The target is the CerR family C-terminal domain-containing protein from Proteus.

Target sequence: MILREQLEPTENYELIYHNLIEPFHLRLSHLIELIDKKSDTLTTTIRAHAVIGQILGFVIARKAFLLRIDKQEMTSQLLDKIAQEISQLSVNALLTINQ

Starting binder sequence: DDEDEDEDEDEDEDERELIRLMVKAFQKVIGAGLKGFSTAFDADDDDALGKAVKEFVKALYKALEEFDEELAELVAAQLAAQ

All structures and binding outcomes here were predicted by computation, and none was measured experimentally.

The first step combined Glu9Pro, Ser38Leu, Val57Lys and Leu60Ile, and predicted binding was improved. In the binder's first helix, Ser38 had touched target Val59 and hydrogen-bonded to Arg62. Leucine gave up that bond but lay against both residues and reached Leu79, plausibly covering more nonpolar surface. In the second helix, Lys57 rested on target Asn19, which valine had only grazed, and Ile60 added target Arg27 to its existing contact with Phe24. Position 9 made no lasting contact. No single mutation could be credited, and all four were carried forward in a new template, the design on which further mutations were made.

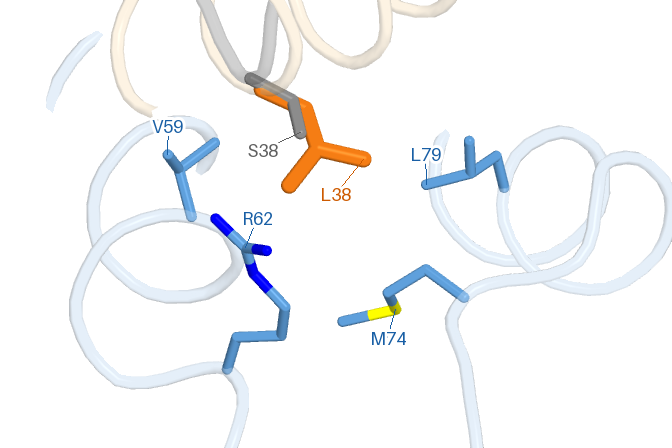
Ser38Leu beside target Val59, Arg62, Met74 and Leu79, with the old side chain in gray, the new one in orange and target residues in blue. Here and below, any dashes link polar atoms that lie close in one sampled model; the text goes by what most predictions agree on, which may be fewer bonds.

Val23Lys, in the first helix, left predicted binding essentially unchanged. Lysine preserved valine's contacts with target Gln88 and Val91 and its backbone hydrogen bond to Ser87, while adding a hydrogen bond to Asn92. An exposed hydrogen bond often gains little because it replaces bonds to water, which may have applied here. The template kept valine.

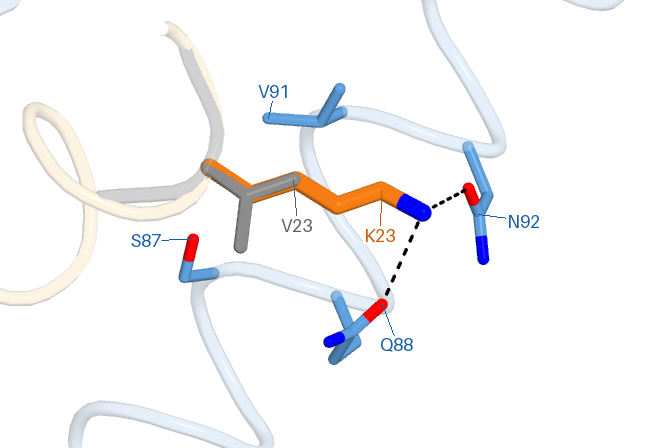
Val23Lys with target Ser87, Gln88, Val91 and Asn92.

The next step introduced Asp42Phe, Phe56Tyr, Lys57Arg and Phe67Val, and predicted affinity was lower. Phe42 still touched target Arg62 but could not replace aspartate's salt bridge. Tyr56 hydrogen-bonded to the backbone of target Leu20 while losing Phe24, and Arg57 hydrogen-bonded to Asn19. The smaller Val67 contacted target Arg27 instead of target Leu34. The new bonds apparently did not repay the losses, and the set was discarded.

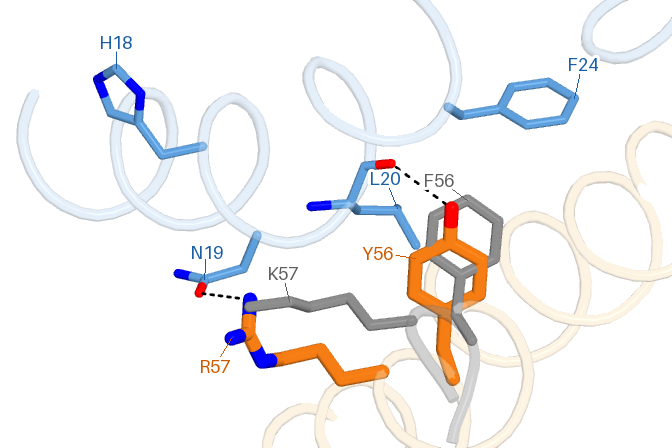
Phe56Tyr and Lys57Arg with target His18, Asn19, Leu20 and Phe24.

Met22Val, Gln27Arg and Leu74Ile together were predicted to impair binding. The binder's new Arg27 stayed against target Ala83 and Gln84, but lacked the backbone hydrogen bond to Ser87 seen with glutamine. Val22 touched target Leu34 as well as Ile35, while neighboring binder Phe26 lost Ile35. Position 74 lay outside the interface. A disturbed fit along the first helix was a possible cause, though no one mutation could be blamed. The template was retained.

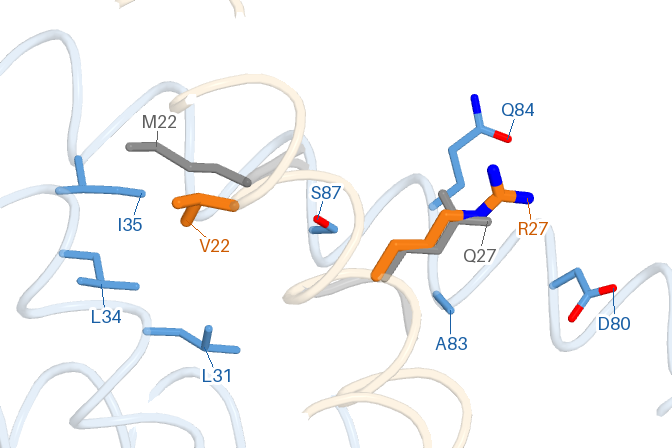
Gln27Arg and Met22Val with target Leu31, Leu34, Ile35, Asp80, Ala83, Gln84 and Ser87.

With Asp46Ser, predicted affinity stayed about the same. At the start of the binder's second helix, aspartate had merely brushed target Asn12, and serine brushed Met1 instead. Such a peripheral position seemed to contribute little, and the mutation was not adopted.

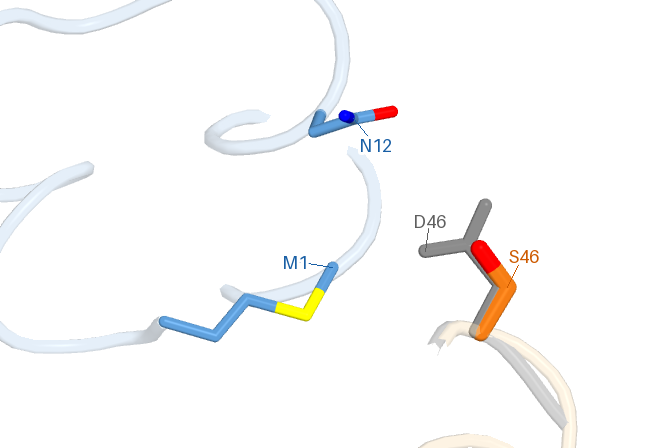
Asp46Ser near target Met1 and Asn12.

Val75Arg likewise made no appreciable difference to predicted binding. Neither side chain, late in the second helix, stayed in contact with the target, so the added charge had no partner there. The template was left as it was.

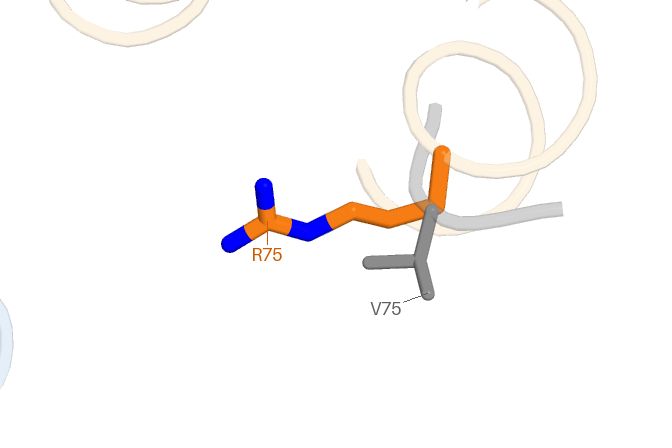
Val75Arg, with no target residue near enough to be drawn.

Leu34Tyr was predicted to impair binding severely. The binder's leucine had fitted among target Ile55, Ile82 and Ala83, in the middle of the interface. Tyrosine left these partners for Phe58, Val59, Met74 and Leu79, and farther along the helix binder Val23 lost its backbone hydrogen bond to target Ser87. The rigid ring was probably too large for leucine's place, and the template kept leucine.

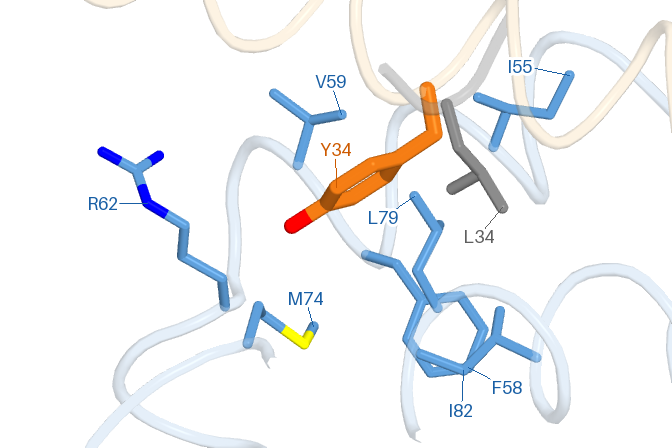
Leu34Tyr among target Ile55, Phe58, Val59, Arg62, Met74, Leu79 and Ile82.

A step combining Phe26Met, Phe56Ile and Ile60Asp left predicted binding about level. Binder Phe26 had spanned target Leu31, Ile32, Ile35, Ser87, Ser90, Val91 and Leu94, of which methionine retained Leu31, Ser87 and Val91. Ile56 preserved the contacts with target Leu20 and Phe24, while Asp60 traded Phe24 for a salt bridge to target Arg27. That charge pair may have offset the lost packing, or the losses may simply have been tolerable. None of the three was carried forward.

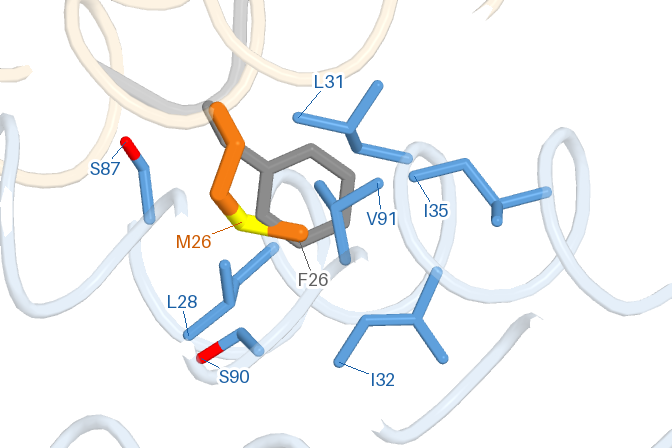
Phe26Met with target Leu28, Leu31, Ile32, Ile35, Ser87, Ser90 and Val91.

Phe26Val, Ile30Met, Phe37Met and Leu64Trp gave a much lower predicted affinity. The short Val26 reached only target Leu31 and Val91. Met30 lost target Ala83, Met37 lost Ile21 and Val59, and Trp64 found no partners beyond those of leucine. Although every replacement was hydrophobic, the first helix probably no longer matched the shape of the target surface. The variant was set aside.

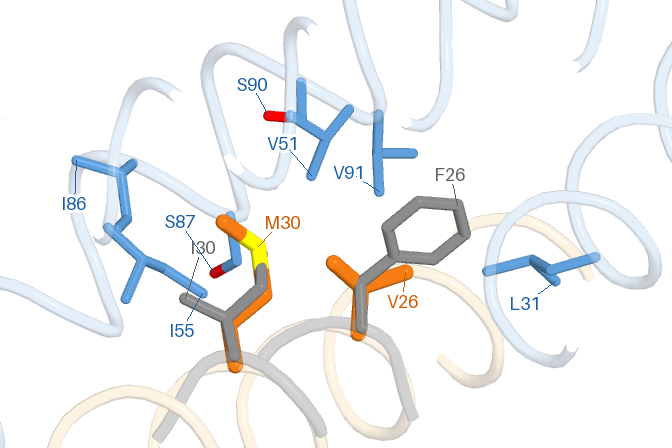
Ile30Met and Phe26Val with target Leu31, Val51, Ile55, Ile86, Ser87, Ser90 and Val91.

After Val29Met, Phe37Asp, Leu38Ile and Phe56Leu, predicted binding was greatly reduced. The binder could not be placed reliably, so only the old contacts offered clues. Binder Phe37 had covered target Leu20, Ile21, Phe24, Ile55, Leu56 and Val59. Burying a carboxylate on this hydrophobic patch would be costly, making Phe37Asp the likeliest cause, although the other mutations also altered nonpolar contacts. The template was kept.

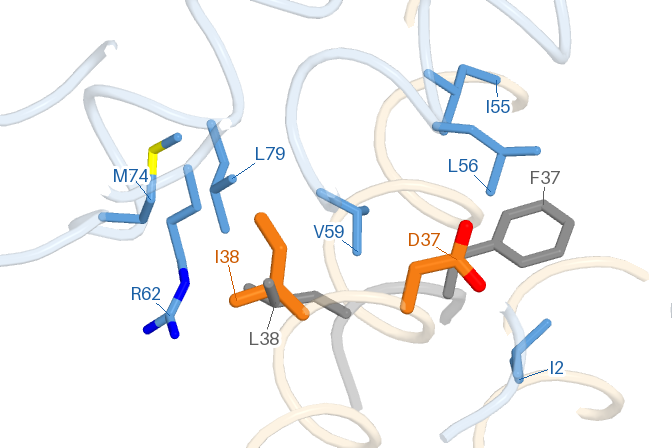
Phe37Asp and Leu38Ile with target Ile2, Ile55, Leu56, Val59, Arg62, Met74 and Leu79.

Ala40Leu on its own was predicted to improve binding. Near the end of the first helix, alanine had scarcely reached target Ile2 and Leu20, whereas leucine settled against Leu20. Some contacts elsewhere disappeared, including that between binder Phe37 and the same Leu20. The longer nonpolar side chain presumably filled space that alanine had left open, and this variant became the template.

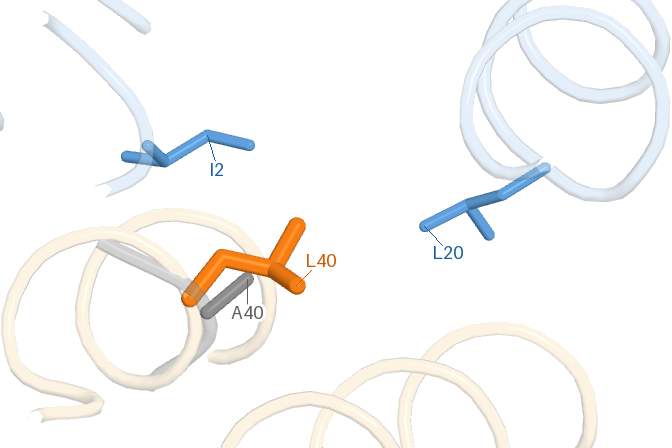
Ala40Leu beside target Ile2 and Leu20.

Predicted binding was reduced by the combination of Phe26Trp, Gln27Gly and Phe41Trp. Trp26 kept phenylalanine's partners and also reached target Leu94. Gly27 retained the backbone hydrogen bond to target Ser87 but had no side chain to cover Ala83 and Gln84. Trp41 held target Val59 and Ile60 while losing Ile2 and Leu56. These losses, perhaps with glycine's tendency to destabilize helices, could explain the result. The template stayed in place.

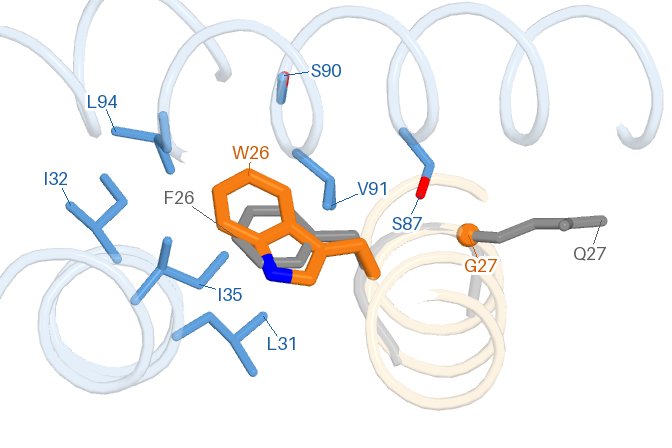
Phe26Trp and Gln27Gly with target Leu31, Ile32, Ile35, Ser87, Ser90, Val91 and Leu94.

The step comprising Ile30Asp, Asp42Ala, Asp45Asn and Ile60Glu sharply lowered predicted affinity. No trustworthy arrangement of the complex emerged. Binder Ile30 had nestled among target Val51, Ile55, Ala83, Ile86 and Ser87, a largely nonpolar site poorly suited to a charge. Ala42 also removed the means of forming a salt bridge with target Arg62. The other mutations seemed less suspect, since loop position 45 hardly met the target and an acid at position 60 had been tolerated in an earlier combination. All four were dropped.

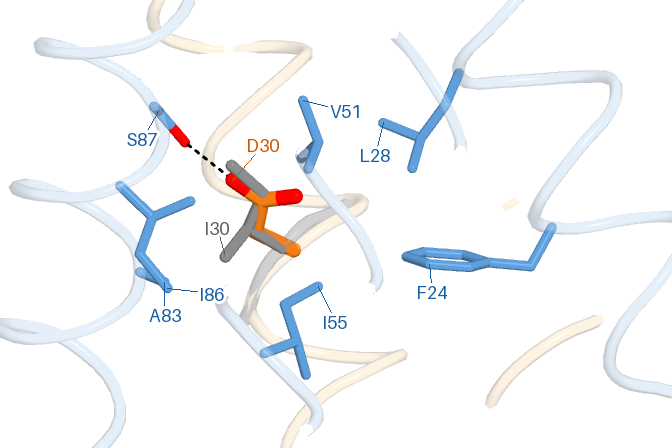
Ile30Asp with target Phe24, Leu28, Val51, Ile55, Ala83, Ile86 and Ser87.

Phe26Met, Phe37Asp, Asp46Val and Lys57Val were together predicted to impair binding greatly. Again the binder's position was uncertain. Met26 had appeared earlier without an overall penalty, and binder positions 46 and 57 had little or no contact in the template. Suspicion therefore returned to Asp37, which replaced a ring lying on target Phe24, Ile55, Leu56 and Val59, though it was never tested alone. The variant was not kept.

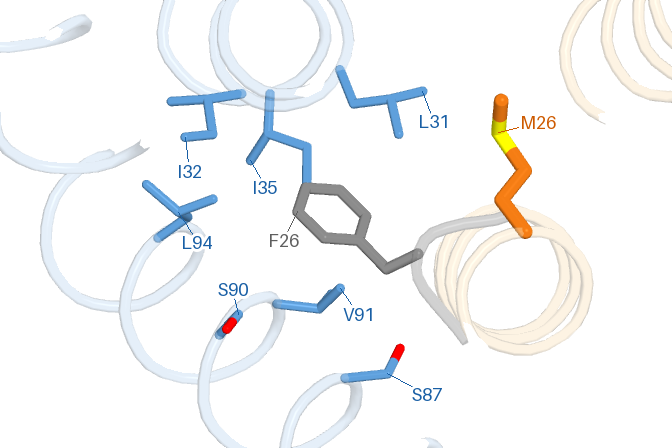
Phe26Met, with the variant laid onto the earlier design's pose, beside target Leu31, Ile32, Ile35, Ser87, Ser90, Val91 and Leu94.

With Ile30Ala alone, predicted binding was reduced. Alanine retained target Ala83 but could not reach Val51, Ile55, Ile86 or Ser87. The truncation probably left a cavity in the interface, and isoleucine was retained.

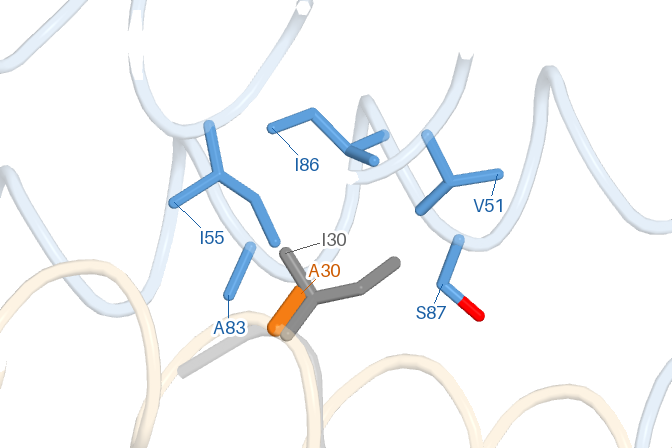
Ile30Ala with target Val51, Ile55, Ala83, Ile86 and Ser87.

Ile30Phe, at the same position, gave a far lower predicted affinity. Phenylalanine touched all of isoleucine's partners and target Ser90 too, so the contacts alone did not explain the drop. The backbone hydrogen bond to target Ser87 made by binder Val23 gave way to one from Phe26, hinting that the ring had crowded the site and shifted the helix. With alanine apparently too small and phenylalanine too bulky, the template kept isoleucine.

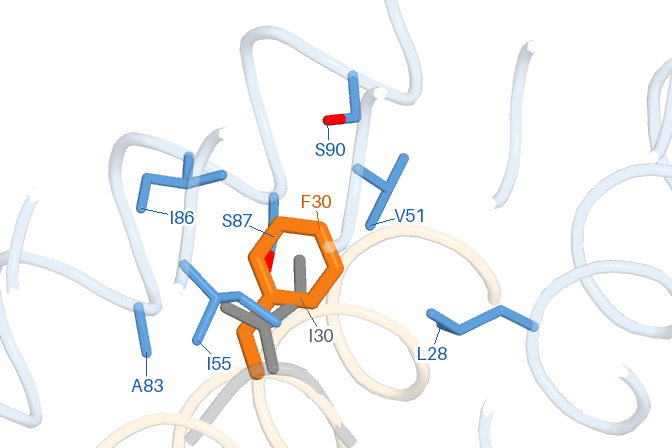
Ile30Phe with target Leu28, Val51, Ile55, Ala83, Ile86, Ser87 and Ser90.

For Gln27Arg, Val29Thr and Leu71Met, predicted affinity was higher. Binder Arg27 preserved glutamine's contacts, including the backbone hydrogen bond to target Ser87, and added a salt bridge to Asp80 and a hydrogen bond to Gln84. Thr29, similar in shape to valine, remained against target Phe24, Leu28 and Leu31, while Met71 made no persistent contact. The new polar interactions were a plausible source of the gain. Arginine had not formed them alongside Met22Val and Leu74Ile, however, so any benefit seemed to depend on context. All three mutations entered the template.

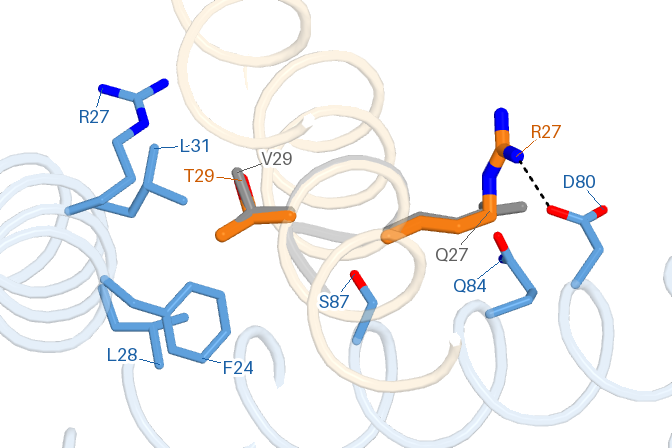
Gln27Arg and Val29Thr with target Phe24, Arg27, Leu28, Leu31, Asp80, Gln84 and Ser87.

Phe26Pro, Leu38Ile, Leu49Glu and Lys57Gln reduced predicted binding substantially. Pro26 only skimmed target Leu31, Ser87 and Val91, and proline, lacking a backbone amide hydrogen, tends to kink a helix. Glu49 hydrogen-bonded to target Asn12 but brought its negative charge close to Glu5. Ile38 kept leucine's partners, and Gln57 hydrogen-bonded to the backbone of target Asn19. Helix distortion and charge repulsion were both reasonable explanations, and the template was retained.

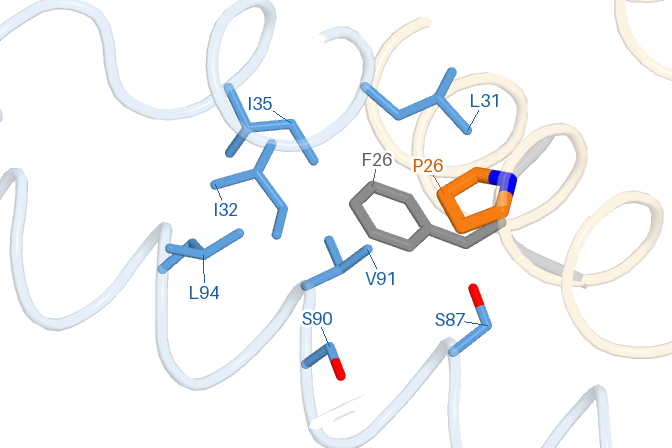
Phe26Pro with target Leu31, Ile32, Ile35, Ser87, Ser90, Val91 and Leu94.

The best design overall thus carried Glu9Pro, Gln27Arg, Val29Thr, Ser38Leu, Ala40Leu, Val57Lys, Leu60Ile and Leu71Met. Its interface was modelled with confidence, and its predicted binding was greatly improved over that of the starting binder.

Final binder sequence: DDEDEDEDPDEDEDERELIRLMVKAFRKTIGAGLKGFLTLFDADDDDALGKAVKEFKKAIYKALEEFDEEMAELVAAQLAAQ

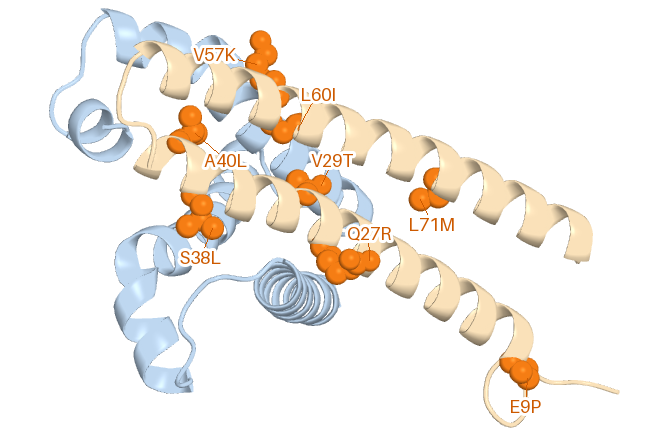
The whole final complex, with the target in pale blue, the binder in pale orange and the side chains that differ from the start as orange spheres.

For this target, the predictions favored a binder whose first helix presented a closely fitted hydrophobic face, carried by Phe26, Ile30, Leu34, Phe37 and Phe41. Single mutations gave the clearest evidence, supporting medium-sized aliphatic side chains at positions 30 and 34 and leucine over alanine at 40. Combined mutations suggested large nonpolar side chains at 26, 37 and 41, leucine at 38, and support from second-helix residues such as Phe56 against target Leu20 and Phe24. Charges were favored at the rim, where binder Arg27 paired with target Asp80 and binder Asp42 with target Arg62. The predictions argued against rings at binder positions 30 and 34 and against shrinking 30. Less directly, they also disfavored acids at 30 or 37, an acid at 49 near target Glu5, and proline or glycine within the binding face.